Designing a minibinder against a putative pre-16S rRNA nuclease

The target is a putative pre-16S rRNA nuclease from a Gammaproteobacteria bacterium.

Target sequence: MPLALGFDFGLTRIGIATGQTLTQTATPLTAVVAKNGVPDWDYIATLLDDWKPDIVVVGLPLHEDGSTSEMAELAKRFGKRVQGRFGVQVAFIDEFDSTREAREHLNYRRKASDQCGNLDAAAASVIVERWLGTQHA

Starting binder sequence: MTLYELLIDAAKERAGEPFPGLPLPAAAQYFSIAVNEKLKEKKPNISQEELKEMDRILMAGMLKAIAEVKKKGAPKEFKKAMLAFSEELEKELQ

Structure prediction before any mutation:
């Protein structure tokens, strides 16, 4: 099924974007407030019920060598909670694989936030686009 | 016909067809997929880059249409909103 919903996990805000596999495009949606990484789970439930994604994508801010980080572990926990609470398939995508790509992601986040007015949602769209790119084989 | 004219034609065709009984955001996503499938039928040699550009335009309009339907409080107005989107896009593309 072609629909994805992506999350840019953070301790105070979680960015959200949608995507679809046919055109490999992602669209920034919104962000939600989180308290120490805990969002309003009723709001997350509403998003999943409204958007009906086939898969949820969560970004992992790994170190450049691919090793995990504290934030990546918290993002994994968030993704596992989404899967456990709602039974939706969750995929994780590495956000950092080189210094050059990290800089391009930061520049892209600024351009996308100009479009939607929300930096967190723009960052989530980058995550979804990156995941969509790995699905083309 | 230009690529934008083909996009509008595809969107009008799909908007004239029955919509599934889904929540409005999910329905909009499937509308976008169906429109892009019609666009590929109308231009079989369309490139992936052209498809991405057309989908970005379509998604931007669909998000506007969803917002308009929610303001009116009538999910069944989505079809009307998508027809209005097609007409507004035509004006902008001239």
């Amino acid at each position: 099924m072609p629909l994805a919903l992506g999350f840019d996990f953070g301790l105070t805000r979680i960015g959200i974007a949608t995507g679809q596999t046919l055109t490999q495009t992602a669209t920034p949606l919104t962000a939600v407030v989180a308290k120490n990484g805990v969002p309003d789970w009723d709001y997350i439930a509403t998003l999943l019920d409204d958007w009906k994604p086939d898969i949820v994508v969560v970004g992992l801010p790994l170190h450049e060598d691919g090793s995990t980080s504290e934030m990546a572990e918290l993002a994994k926990r968030f993704g596992k909670r989404v899967q456990g609470r709602f039974g939706v398939q969750v995929a994780f995508i590495d956000e950092f694989d080189s210094t050059r790509e990290a800089r391009e992601h930061l520049n892209y986040r600024r351009k996308a936030s100009d479009q939607c007015g929300n930096l967190d949602a723009a960052a989530a769209s980058v995550i979804v686009e990156r995941w969509l790119g790995t699905q083309h084989a | 016909m230009t690529l934008y004219e083909l996009l509008i034609d595809a969107a009008k065709e799909r908007a004239g067809e029955p919509f599934p009984g889904l929540p409005l955001p999910a329905a909009a996503q499937y509308f976008s997929i169906a429109v892009n499938e019609k666009l590929k039928e109308k231009k079989p040699n369309i490139s992936q880059e052209e498809l991405k550009e057309m989908d970005r335009i379509l998604m931007a309009g669909m998000l506007k249409a969803i917002a308009e339907v929610k303001k009116k409080g009538a999910p069944k107005e989505f079809k009307k909103a998508m027809l209005a989107f097609s007409e507004e896009l035509e004006k902008e593309l001239q």

Every structure and every verdict on binding here comes from computation, with nothing measured.

The first variant makes the swap A26L in binder helix 2 and is predicted to bind far worse than the starting design. A26 lies against target K52 while its backbone hydrogen-bonds to the backbone of target D50. With leucine, the complex cannot be modelled reliably. The likely reason is that such a close backbone approach leaves little room for a larger side chain.

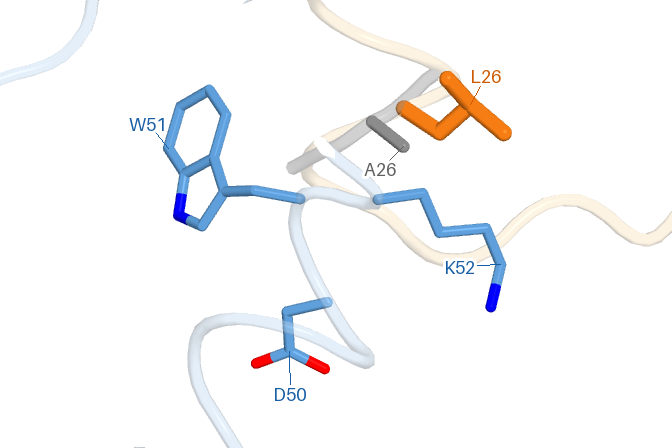
A26L beside target D50, W51 and K52, with the old side chain gray, the new one orange and target residues blue. Dashes in these pictures mark polar contacts in a single prediction; a bond that most other predictions lack is treated as absent in the text.

D55S, in helix 3, is predicted to bind better. The aspartate hydrogen-bonds to target Q20, T23 and T25. Serine keeps the bonds to the threonines and stays snug against them, though the bond to Q20 goes, as does one from binder Q48 to the target T23 backbone. A small, neutral hydroxyl may suit this site because a carboxylate is costly to strip of water. This variant becomes the incumbent, the design on which further swaps are made and judged.

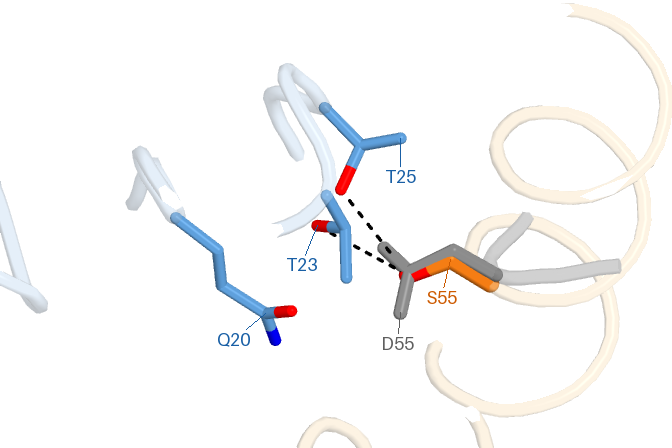
D55S with target Q20, T23 and T25.

With D9E in helix 1, predicted binding is essentially unchanged. Neither acid makes lasting contact with the target, and the charge is the same. The incumbent keeps D9.

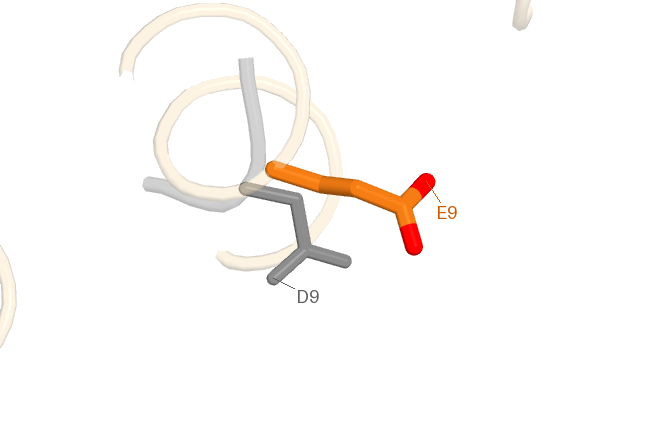
D9E, with no target residue near enough to draw.

The variant Q48L, in helix 3, is predicted to bind worse. In the incumbent, Q48 hydrogen-bonds to target Q24. Leucine cannot do so and only grazes target T23 and Q24, apparently gaining little in return for the polar group. Glutamine stays.

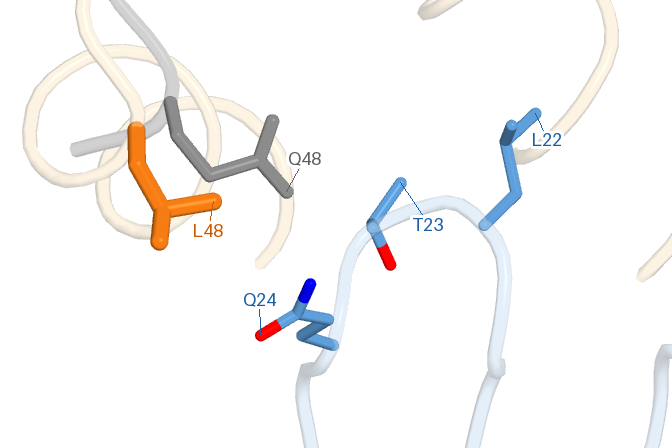
Q48L with target L22, T23 and Q24.

Combining S55D with L63Q gives a variant predicted to bind far worse, with no dependable placement on the target. One swap returns a charge to the site beside target T23 and T25. The other puts a polar amide where L63 rests on target T27, L29 and W51, a largely hydrophobic surface. Either could be harmful, and this variant cannot separate them.

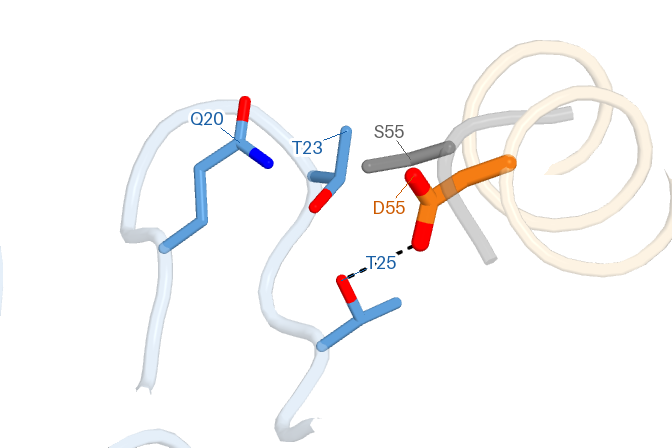
S55D with target Q20, T23 and T25.

For M59I, in helix 3, the prediction is far worse binding. Methionine only brushes target Q20, T27 and W51, whereas isoleucine settles against T27, and binder Q29 gains contact with target Q20. These contacts do not explain the drop. Perhaps a side chain branched at its beta carbon fits this helix less well than flexible methionine.

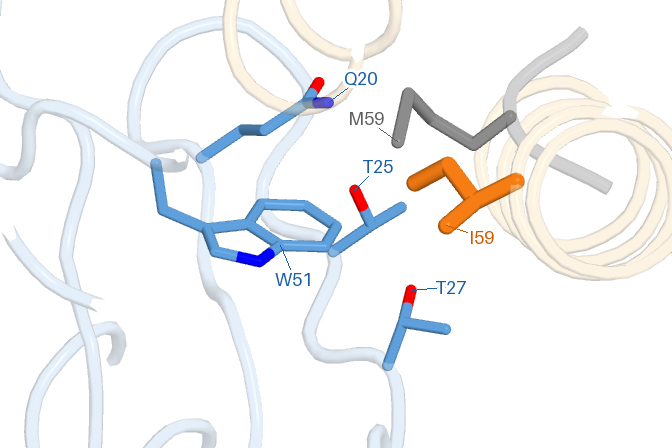
M59I with target Q20, T25, T27 and W51.

I33V, in helix 2, is predicted to bind far worse. Isoleucine lies against target Q20 and L22, while the shorter valine meets M1 and L22. Elsewhere, binder M59 gains contact with target W51, but binder A26 loses it, and binder Y30 leaves target L3. Removing a methyl group seems to alter how the whole helix sits.

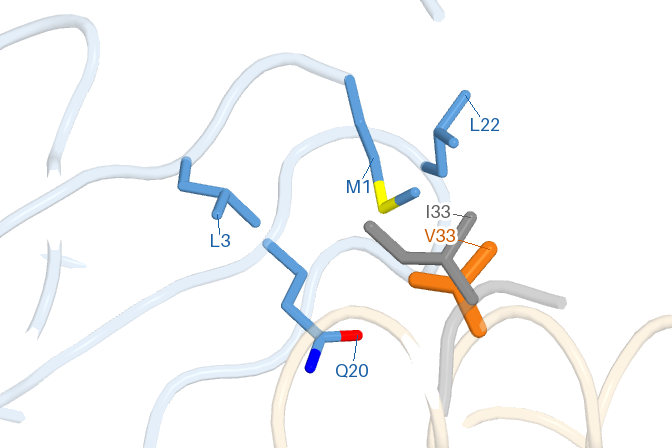
I33V with target M1, L3, Q20 and L22.

Next comes I66Y in helix 3, predicted to bind worse. Isoleucine makes light contact with target W51. One might expect tyrosine to stack on the tryptophan, but it forms no persistent contact with the target, suggesting that the ring cannot take up a useful position here.

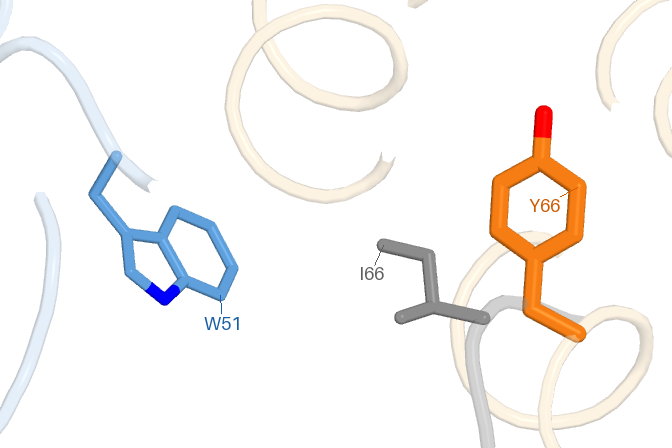
I66Y with target W51.

Predicted binding is far worse with P23M, in the loop before helix 2. The proline nestles against target D50 and K52, and the methionine variant yields no trustworthy model of the complex. Proline restricts the backbone, so it may hold this loop in a shape that also positions the nearby A26.

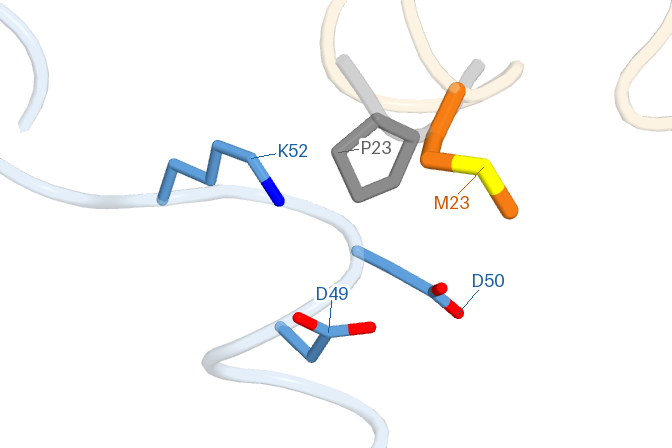
P23M with target D49, D50 and K52.

The swap M59T is predicted to bind worse. In place of methionine's light contacts, threonine hydrogen-bonds to target Q20 and presses against T27. Binder Y30 reaches target P2, while binder K52 loses target T25. Threonine, like isoleucine, is beta-branched, so both results fit a preference for a long, unbranched side chain. A new hydrogen bond does not guarantee an improvement.

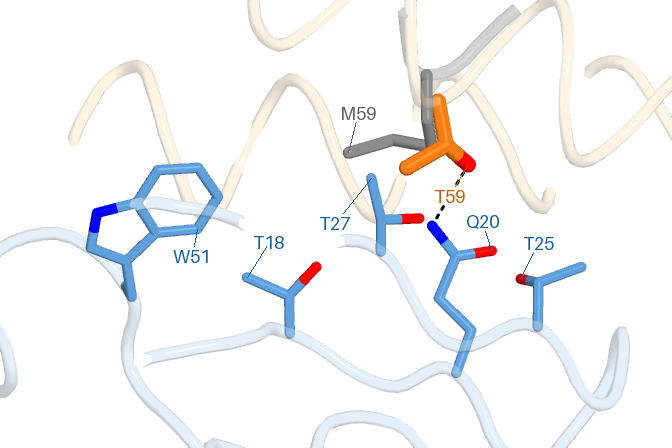
M59T with target T18, Q20, T25, T27 and W51.

Together, Q29L and I33Q are predicted to bind far worse. Binder Q29 touches target L3, T18 and W51 and hydrogen-bonds to Q20, but leucine retains only L3 and W51. Glutamine at binder position 33 keeps target Q20 and gives up L22. Binder Y30 also loses target L3, although Q48 regains its bond to the target T23 backbone. Exchanging the polar and hydrophobic positions probably mismatches this surface, though neither swap can be blamed individually. The incumbent still carries only D55S.

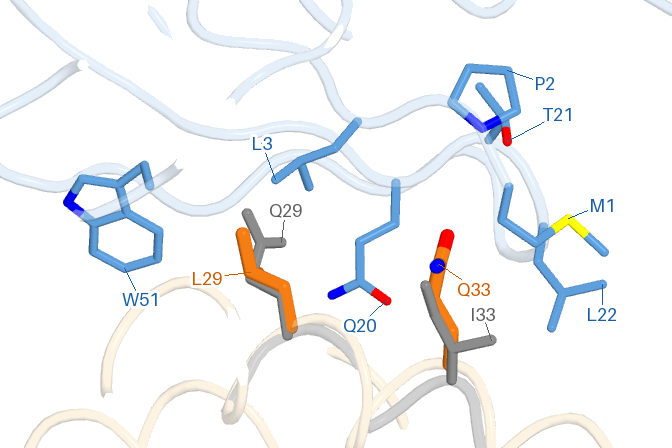
Q29L and I33Q with target M1, P2, L3, Q20, T21, L22 and W51.

E90I, in helix 4, is predicted to bind better. Neither residue has a stable contact with the target, and the only interface change is that binder S55 lies less snugly against target T23. The contacts offer no explanation, though an effect on the binder's own fold or charge is possible. This variant is the new incumbent.

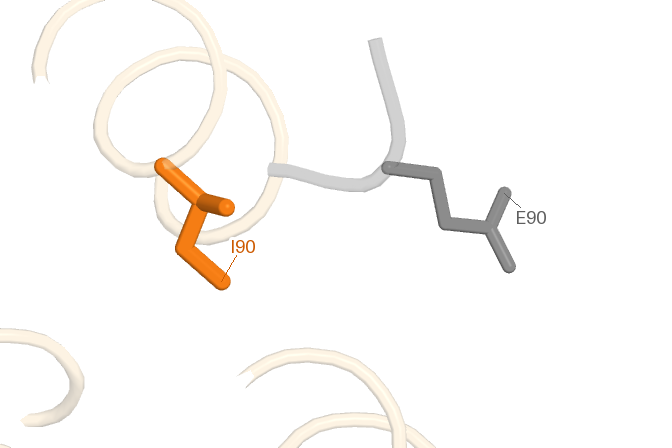
E90I, with the old binder laid onto the new pose and no target residue near enough to draw.

The pair S32V and N36L, both in helix 2, is predicted to bind better. Serine skims target Q20, whereas valine stays clear. Asparagine rests on target T23, whereas leucine lightly touches Q20, L22 and T23. Around them, binder I33 gains contact with target Q20, binder L51 meets target T23, and S55 hydrogen-bonds to Q20. Binder Q29 loses its bond to Q20, and binder K52 leaves target Q24. The more hydrophobic pair may help by reseating its neighbours, but the credit cannot be divided. Both swaps join the incumbent.

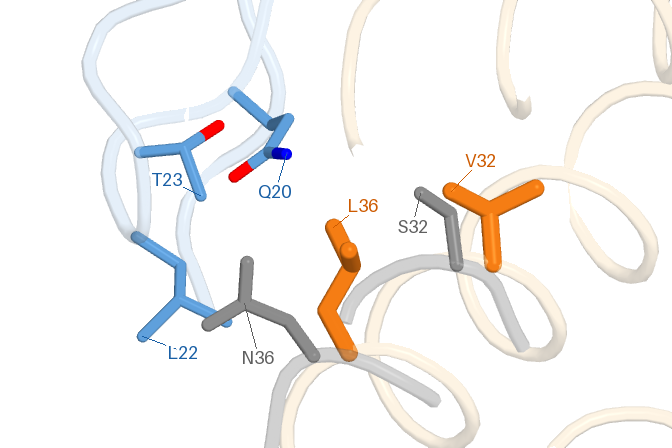
N36L and S32V with target Q20, L22 and T23.

A variant carrying L6S and S55D is predicted to bind far worse and finds no convincing position on the target. L6, in helix 1, has no regular target contact, though serine there could loosen the binder's fold. S55 hydrogen-bonds to target Q20, T23 and T25, so suspicion falls on the aspartate, without proof from this pair.

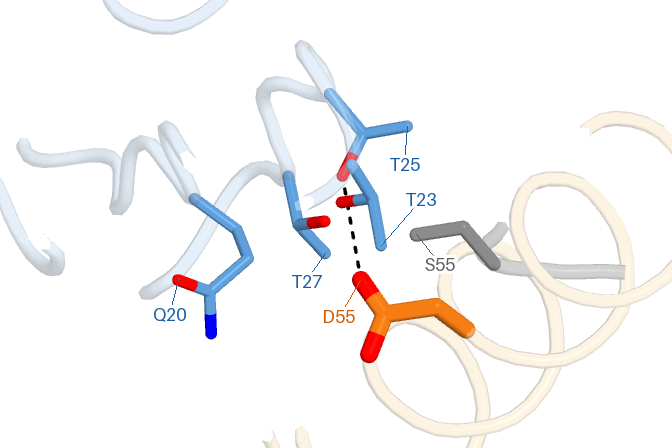
S55D with target Q20, T23, T25 and T27.

S55D alone is predicted to bind far worse, again without a reliable model of the complex. Aspartate is therefore enough to upset this incumbent, with no help from L6S. The starting design accommodates D55, so the size of the penalty appears to depend on the surrounding residues, but every comparison favors serine.

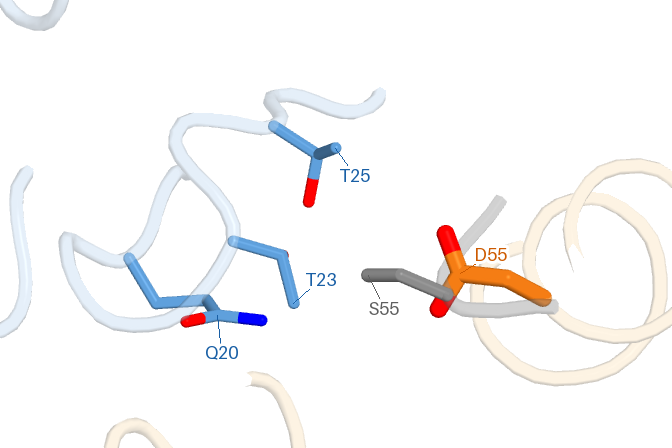
S55D with target Q20, T23 and T25, the variant laid onto the earlier design's pose.

Tried on the present incumbent, Q48L is predicted to bind worse. This time glutamine has no lasting target contact to lose, and leucine merely grazes target T23. The salt bridge between binder R56 and target E129 disappears, however. A lost bond to target Q24 cannot account for both Q48L results, so the effect may be indirect, through the placement of helix 3.

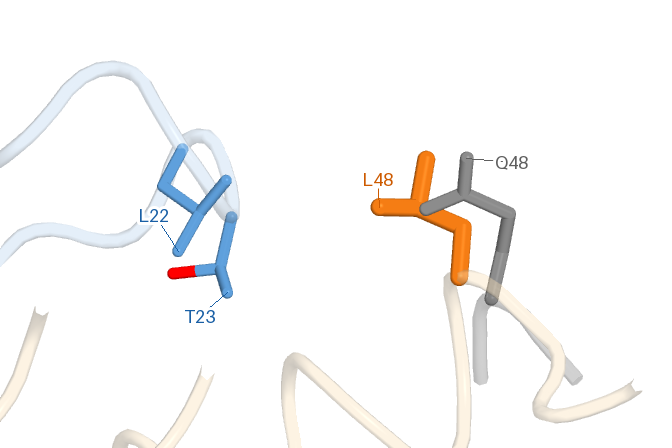
Q48L with target L22 and T23.

The best design thus carries S32V, N36L, D55S and E90I. It is predicted to bind far better than the start, and its interface is modelled with confidence.

Final binder sequence: MTLYELLIDAAKERAGEPFPGLPLPAAAQYFVIAVLEKLKEKKPNISQEELKEMSRILMAGMLKAIAEVKKKGAPKEFKKAMLAFSEELIKELQ

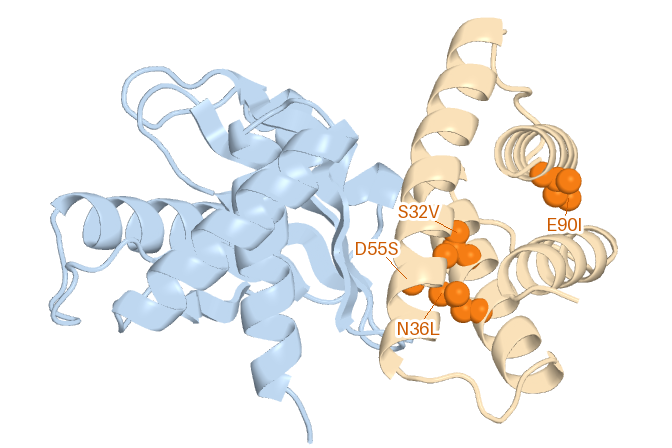
The whole final complex, with the target pale blue, the binder pale orange and side chains that differ from the start as orange spheres.

The predictions favor a binder that fits closely around target D50, W51 and K52, using a rigid proline at binder position 23 and a small alanine at 26, whose backbone bonds to D50. Binder P25, Q29, M62, L63 and I66 help cover target W51, with Q29 also hydrogen-bonding to target T18 and joining Y30 against target L3. At target Q20, T23 and T25, they favor a small, neutral hydrogen-bonding residue, serine, at binder position 55, with isoleucine at 33 and binder L51 and K52 alongside. Flexible methionine at 59 suits target T27, and binder R56 pairs with target E129. Glutamine at 48, isoleucine at 90 and the V32 and L36 pair are also preferred, for less certain reasons.

The changes that the predictions disfavor are bulk at binder position 26, loss of the proline at 23, aspartate at 55, beta-branching at 59, valine at 33, leucine at 48, tyrosine at 66, and reversing the polar and hydrophobic character of positions 29 and 33 together.